# Binding an arginine-rich site on a DUF192 protein

How does a small protein grip a surface that mixes positive charge, nonpolar side chains and exposed backbone? This site on a DUF192 domain-containing protein from Gammaproteobacteria is mostly loops, with a short helical stretch, and any polar group that a binder buries there needs a partner to replace water.

Target sequence: MACRRIRLFFYLILVLAAVNAEADRCNDVPEVFATMPTQIVEIWNENGMRSVIRARMAVSPRQRAAGFQHVCEAEIARFPLLFVFDRDVRTRFHMQNVQVPLNISFFSRSGRFISNQRMPRPLLGQPGKLYGIESSYRYALEFSSDELQQLFGGPGKIRIILRR

Starting minibinder, 88 residues: MDEKYEKLLRKIFAENGPPYIVPDPDDDEEFAEFSDYQIPEYKQAIEQRKASGLPAPGGSLEEAERMFKEFKEDPEFRKRMLARAMKK

Predicted starting complex, target first:
């Protein structure tokens, strides 16, 4: 009987320690990441469903080069990251220094959805894959949310609309 | 020459941080934007080291500018150097 209470006490201590370590890492984000503004983005589906999200905007070359690198899981989950280019591009992405798996959704100049790709974390000691599409695109949205993935991964035509 | 420039590129990425995006080496305009971003970041890194009393990075700003001029002008050079630098 006494051994069961001691085991529960140690179990609770281990759980608390893990939570504290996660919180400490989330207090520091890269300086460039902190400069990214947020903006309302509307996502419309052909079936009439509309979603309103707040996204971080990577609009400068420096912000796009920073991406989600060295950003903690909680901050990645808080807002998706929208890469905005000033022309159509074929830029590729990698997952080095990214703390969680991501999805990426590509959009044309008119905001039409092109495709979605899952980006797992690279395995230790293996080179990371480059992710992209064969066509040109204007916007790329990165996110960790399973709920948001279902919106982009389902059937139907999807458009994004940036609201100021 | 490729080996010398690969070492220089790795030093620049160590100072500036590895870029999250990789430009299309066949897109001159996108790659020019990538190259033009790297130079000011490297200059700032050199200045910060000097202000902190640290040794300069192993590659000079003049060497970096010369290398990025080659990146802007030669798509095959872009492909070779990015592939070499990104493997590690």
């Amino acid at each position: 009987m006494a051994c069961r209470r001691i085991r529960l006490f140690f179990y609770l201590i281990l759980v608390l320690a893990a939570v504290n370590a996660e919180a400490d890492r989330c207090n520091d984000v890269p300086e460039v990441f902190a400069t990214m503004p947020t903006q309302i983005v509307e996502i419309w589906n052909e079936n009439g469903m509309r979603s309103v999200i707040r996204a971080r905007m990577a609009v400068s070359p420096r912000q796009r080069a920073a991406g989600f690198q060295h950003v903690c899981e909680a901050e990645i989950a808080r807002f998706p990251l929208l890469f905005v280019f000033d022309r159509d591009v074929r830029t590729r992405f990698h997952m080095q220094n990214v703390q969680v798996p991501l999805n990426i959704s590509f959009f044309s100049r008119s905001g039409r959805f092109i495709s979605n790709q899952r980006m797992p974390r690279p395995l230790l000691g293996q080179p990371g894959k480059l992710y992209g599409i064969e066509s040109s695109y204007r916007y790329a949205l990165e996110f960790s949310s399973d709920e948001l993935q279902q919106l982009f991964g389902g059937p139907g035509k999807i458009r994004i609309i940036l609201r100021r | 020459m490729d080996e010398k420039y690969e070492k220089l590129l790795r030093k620049i990425f160590a100072e500036n941080g590895p870029p999250y995006i990789v430009p299309d080496p066949d897109d001159d305009e996108e790659f020019a934007e990538f190259s033009d971003y790297q130079i000011p970041e490297y200059k700032q890194a050199i200045e910060q080291r000097k202000a902190s009393g640290l040794p300069a990075p192993g590659g000079s700003l003049e060497e970096a500018e010369r290398m990025f001029k080659e990146f802007k002008e030669d798509p095959e050079f872009r492909k070779r150097m990015l592939a070499r630098a990104m493997k590690k």

All structures and binding outcomes here are computed, not measured. Each variant is made from the best design so far, called the reference, and compared with it. Mutations are always in the binder.

## Pro18Lys, Glu33Ser and Lys87Gly

The Pro18 backbone hydrogen-bonds to target Gln69, Glu33 meets target Pro61 and forms a salt bridge with Arg64, and Lys87 grazes target Pro127.

The binder with these mutations is predicted to fall far short of the reference. No reliable bound arrangement emerges. Losing proline's rigidity or the salt bridge could be responsible.

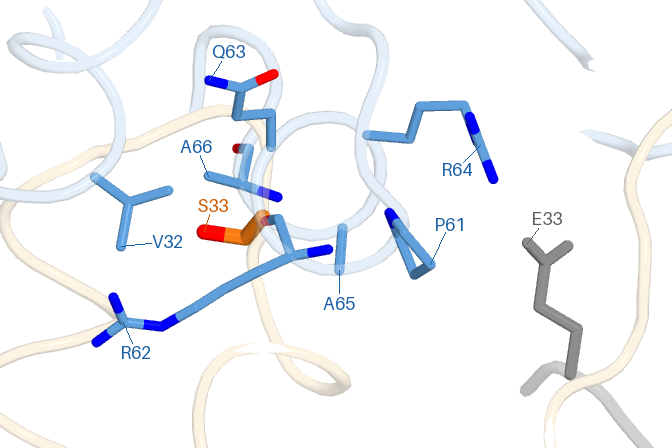
Glu33Ser overlaid on the reference pose near target Pro61 and Arg64, with the old side chain gray, the new one orange and target residues blue. In every panel, a dashed line is a polar contact in that particular model; the text counts only contacts that most of the models share.

## Tyr20Asp, Asp27Gln and Tyr37Ile

Tyr20 lies against a broad target patch including Ala65, Phe83 and Phe93, and hydrogen-bonds to Glu142. Asp27 pairs with target Arg87, while Tyr37 covers target Pro61, Arg62 and Ala65.

In a word, the prediction is worse, and by a wide margin. The binder's placement becomes uncertain. A carboxylate near target Glu142 may be costly, as may the lost charge pair or aromatic cover.

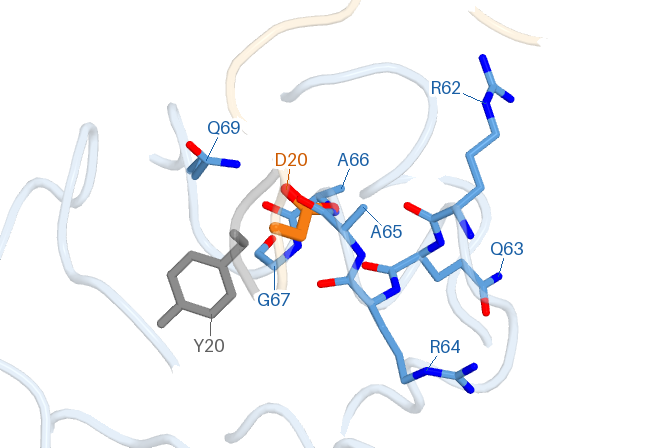
Tyr20Asp overlaid on the reference pose near target Ala65, Ala66 and Gln69.

## Ile21Leu, Glu29Asp and Glu30Asp

Ile21 nestles against target Arg64, Thr91 and Phe93. On the binder's second helix, Glu29 pairs with target Arg87 and Glu30 hydrogen-bonds to target Thr91.

The predicted effect on the binder's hold: much looser. There is no dependable model of the new contacts. Aspartate keeps the charge but is a methylene shorter, so the acids may no longer reach as well.

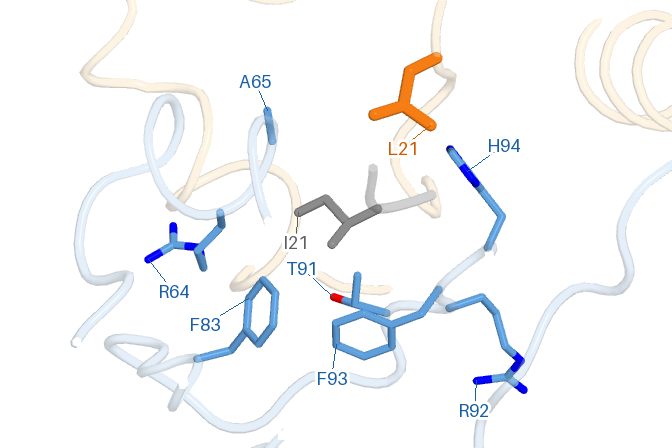
Ile21Leu overlaid on the reference pose near target Arg64, Thr91 and Phe93.

## Ile21Val and Glu29Asp

This variant trims Ile21, beside target Phe93, and again shortens Glu29, the partner of target Arg87.

The resulting binder is expected to underperform the reference badly, and it finds no convincing position. Glu29Asp is shared with the previous variant, which makes it a suspect without isolating it.

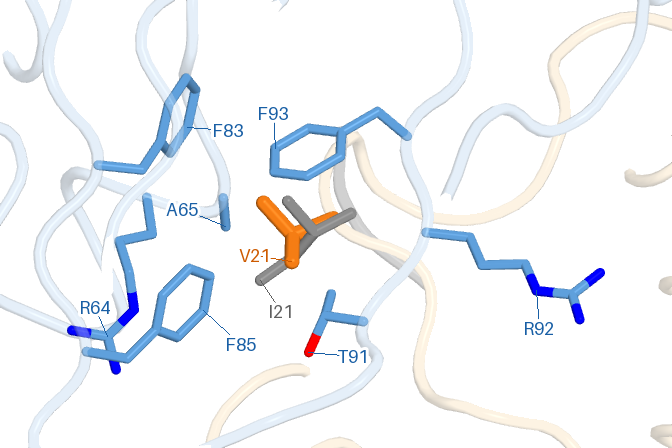
Ile21Val among target Arg64, Phe83, Thr91 and Phe93.

## Tyr37Phe and Met86Phe

Tyr37 rests on target Pro61, Arg62 and Ala65. Met86, in the binder's fourth helix, has no consistent partner.

The computed verdict, in a word, is better, and both mutations enter the reference. Phe37 keeps the same contacts, suggesting that the hydroxyl is dispensable, and Phe86 reaches target His94 and Leu130. The added packing plausibly helps, though either mutation could contribute.

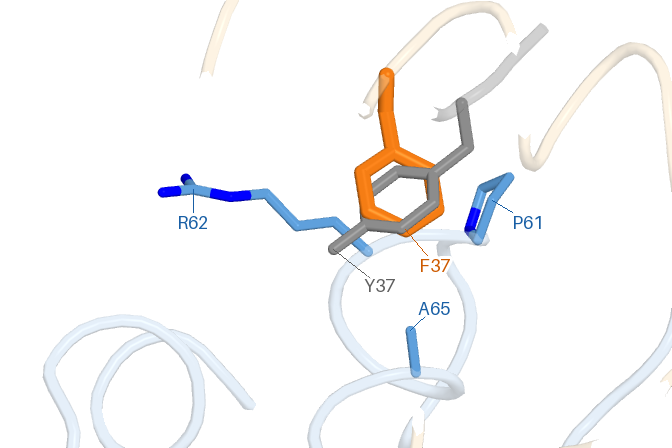
Tyr37Phe beside target Pro61, Arg62 and Ala65.

## Glu41Lys

Glu41, in the binder's second helix, forms a salt bridge with target Arg62.

The modelled effect of reversing this charge: a far looser hold. No trustworthy complex results, probably because attraction to the arginine becomes repulsion.

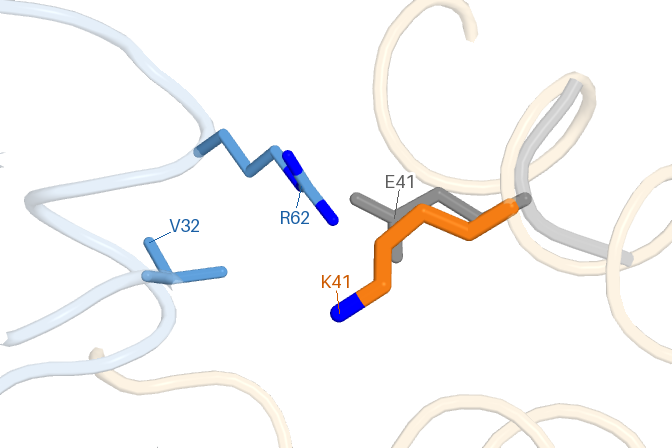
Glu41Lys overlaid on the reference pose near target Val32 and Arg62.

## Pro18Ile

Pro18 sits in the binder loop that runs along the site, its backbone bonded to target Gln69.

The binder with Pro18Ile is predicted to trail far behind the reference, and its docking is uncertain. Proline's ring may help shape this version of the loop.

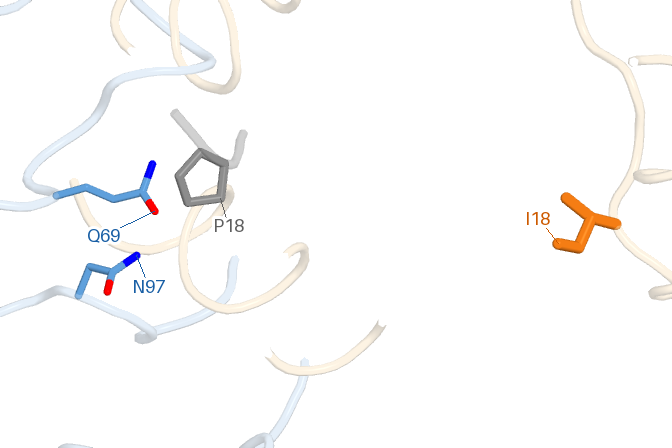
Pro18Ile overlaid on the reference pose near target Gln69 and Asn97.

## Pro18Ile, Tyr20Ser and Phe31Ile

Pro18, next to target Gln69, now changes together with Tyr20, which spreads over target Ala65, Phe93, His94 and their neighbours. Phe31 makes no lasting target contact.

Summed up in a word, the prediction is better, and all three mutations are carried forward. Ser20 hydrogen-bonds to target Gln69 and the backbone of Ala65 and Ala66, while its own backbone pairs with those of target Ala65 and His94. Ile18 keeps the Gln69 bond and touches target Gln96; Ile31 still has no partner. Pro19 and Glu30 gain packing against target Ala65 and Val89, respectively.

Small, polar serine may let the loop settle in a way that accommodates isoleucine. The lesson is that a mutation's effect can depend on its neighbours.

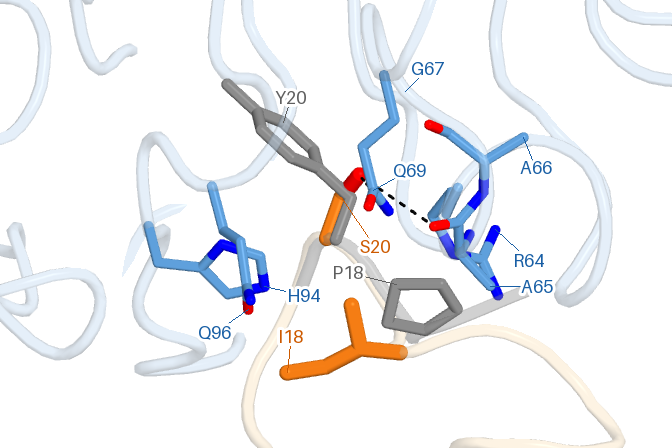
Tyr20Ser and Pro18Ile near target Ala65, Gln69, His94 and Gln96.

## Pro19Leu, Glu33Gln and Lys87Ile

Pro19 contacts target Ala65 and His94, Glu33 pairs with target Arg64, and Lys87 brushes target Gly128.

The expected effect on the grip: much looser. Leu19 preserves proline's contacts and Ile87 reaches target Leu130, but neutral Gln33 loses the salt bridge. Ser20 also trades its hydrogen bonds to target Ala66 and Gln69 for bonding to the Arg64 backbone. The polar losses probably outweigh the new packing.

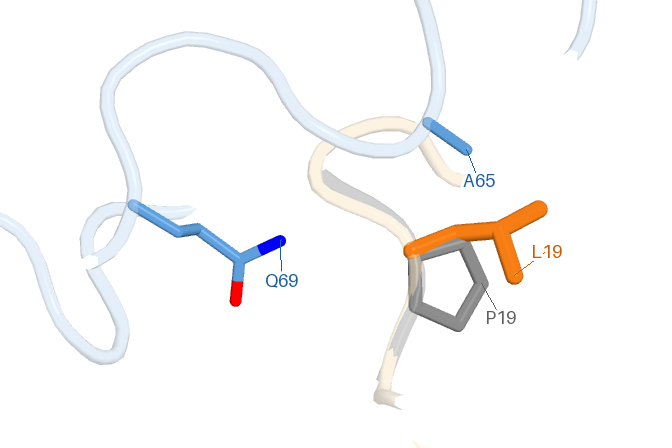
Pro19Leu beside target Ala65 and Gln69.

## Ile21Val

Ile21 sits among target Arg64, Phe83, Thr91 and Phe93, and this time it changes alone.

The binder with Ile21Val is predicted to outbind the reference and replaces it. Valine touches the same residues, so the contacts do not explain the gain. Its earlier poor showing may reflect the accompanying Glu29Asp or the different loop sequence.

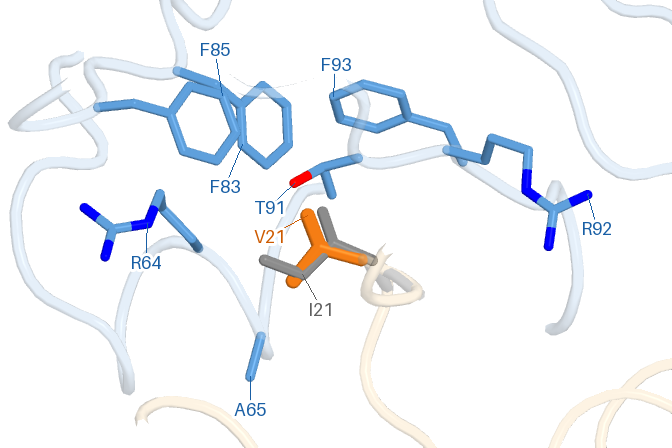
Ile21Val surrounded by target Arg64, Phe83, Thr91 and Phe93.

## Ile18Leu and Glu29Pro

Ile18 now leans on target His94 and bonds to Gln69, while Glu29 pairs with target Arg87.

In brief, the computed result is far worse, with no credible binding geometry. Proline removes a charge and may distort the helix, although leucine's different branching could also matter.

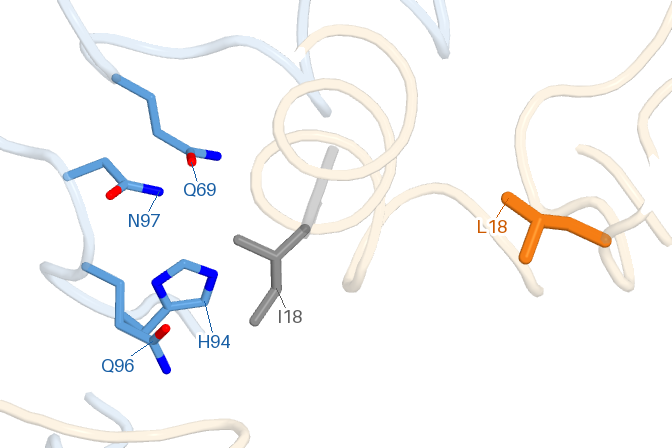
Ile18Leu overlaid on the reference pose near target Gln69, His94 and Gln96.

## Glu30Ile and Phe86Trp

Glu30 hydrogen-bonds to target Thr91 and the Arg90 backbone, and Phe86 lies against target His94.

The predicted effect on the hold: far looser. The complex cannot be modelled reliably. Isoleucine's side chain cannot accept hydrogen bonds, and tryptophan may be too bulky; either could explain the loss.

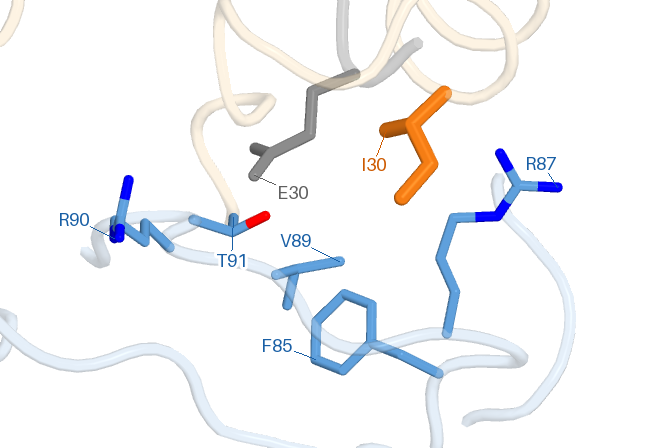
Glu30Ile near target Val89, Arg90 and Thr91.

## Glu33Asp

Glu33 forms a salt bridge with target Arg64 but also lies near the negatively charged target Asp86.

The binder with Glu33Asp is expected to perform far below the reference, and its position is unresolved. Since the charge is unchanged, reach seems to matter here.

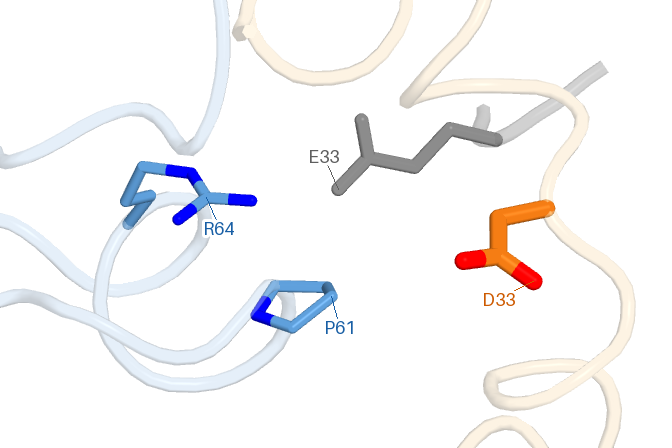
Glu33Asp overlaid on the reference pose near target Pro61 and Arg64.

## Asp24Ser

Asp24, in the binder loop, rests against target Arg90.

Put briefly, the prediction is much worse. Ser24 only skims that arginine, which now pairs with binder Asp26. The substitute salt bridge apparently cannot make up for losing the acid at position 24.

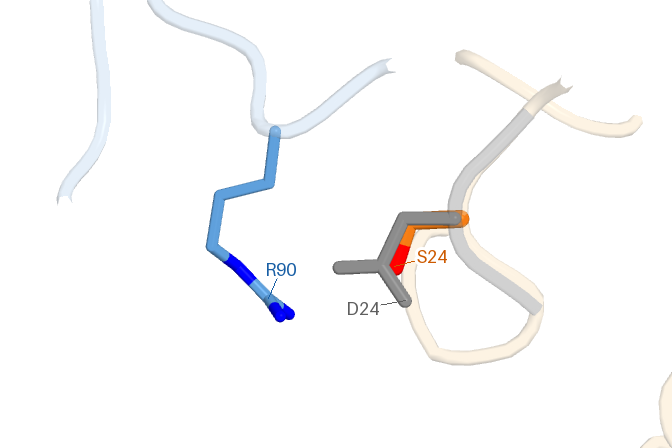
Asp24Ser beside target Arg90.

## Ser20Ala, Glu30Asp and Lys88Arg

Ser20 hydrogen-bonds to target Ala65, Ala66, Gln69 and His94. Glu30 engages target Val89, Arg90 and Thr91, and Lys88 grazes target Pro127.

The modelled effect on the grip: much looser. Ala20 retains only the backbone pairing with target Ala65. Asp30 keeps target Thr91 and gains a salt bridge to Arg87 but loses Val89 and Arg90, while binder Arg88 makes only glancing contact. Lost hydrogen bonds are the likely cost.

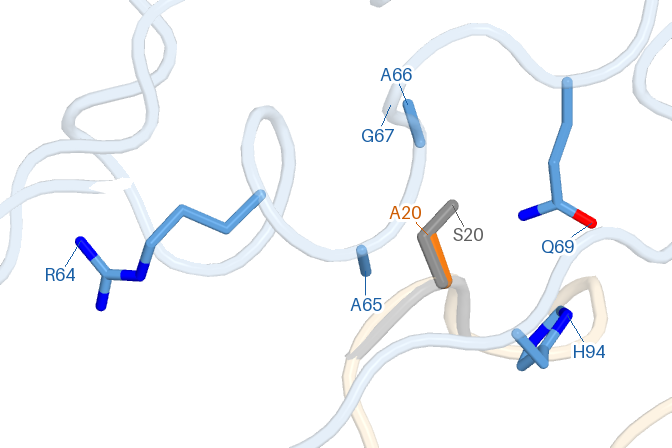
Ser20Ala near target Ala65, Ala66, Gln69 and His94.

## Gln44Glu, Lys87Gly and Lys88Arg

Gln44 lightly touches target Arg62, and both terminal lysines brush target Pro127.

The binder with these mutations is predicted to outbind the reference, and all three are kept. Arg88 now lies against target Leu130, Gly87 still brushes Pro127, and Glu44 has no stable partner. Ser20 loses its backbone pairing with target His94. Glycine's flexibility may help the arginine settle, but no mutation is isolated.

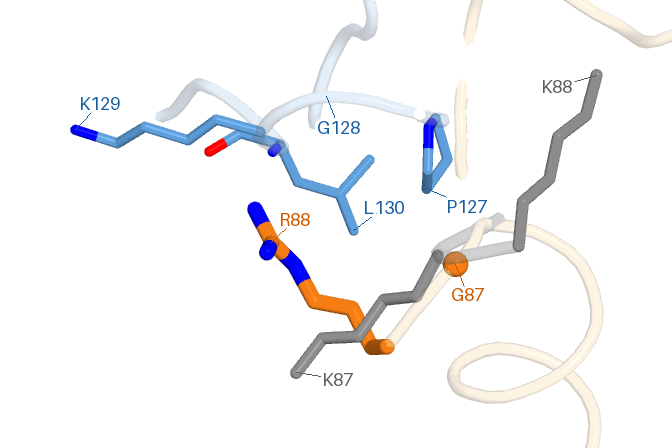
Lys88Arg and Lys87Gly near target Pro127 and Leu130, with the old binder overlaid on the new pose.

## What this target wants from a binder

That last variant is the best overall, with a confidently modelled interface and far better predicted binding than the start. It carries Pro18Ile, Tyr20Ser, Ile21Val, Phe31Ile, Tyr37Phe, Gln44Glu, Met86Phe, Lys87Gly and Lys88Arg.

Final sequence: MDEKYEKLLRKIFAENGIPSVVPDPDDDEEIAEFSDFQIPEYKEAIEQRKASGLPAPGGSLEEAERMFKEFKEDPEFRKRMLARAFGR

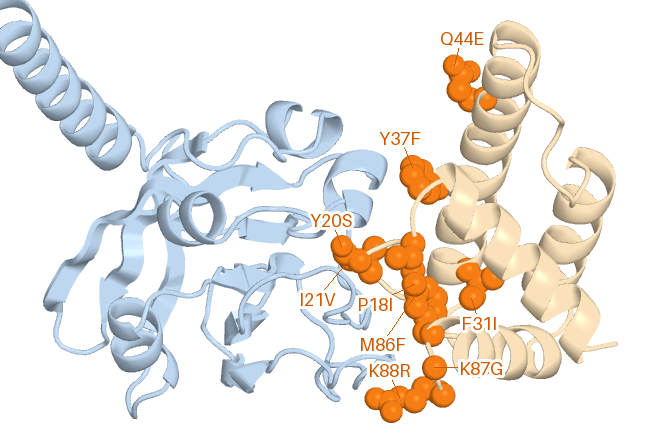
The final complex, with the target pale blue, the binder pale orange and side chains that differ from the start as orange spheres.

The predictions favor a binder loop at positions 18 to 22 that hydrogen-bonds to the target through its backbone, with a small hydroxyl side chain at 20 and a compact hydrophobic one at 21. Isoleucine at 18 is favored only in combination, here with Ser20 and Ile31.

Around this loop, they favor acids facing the target's arginines. In the final model, binder Asp24 meets Arg90, binder Asp27, Glu29 and Glu33 pair with Arg87 (Glu33 having shifted from Arg64), and binder Glu41 pairs with Arg62. Glu30 adds hydrogen bonds at target Arg90 and Thr91. Further packing comes from Phe37 on the target helix, Phe86 on target His94 and the long Arg88 side chain on target Leu130.

The predictions argue against reversing, neutralizing or shortening the interface acids. At this site, a negative charge appears to need the right reach as well.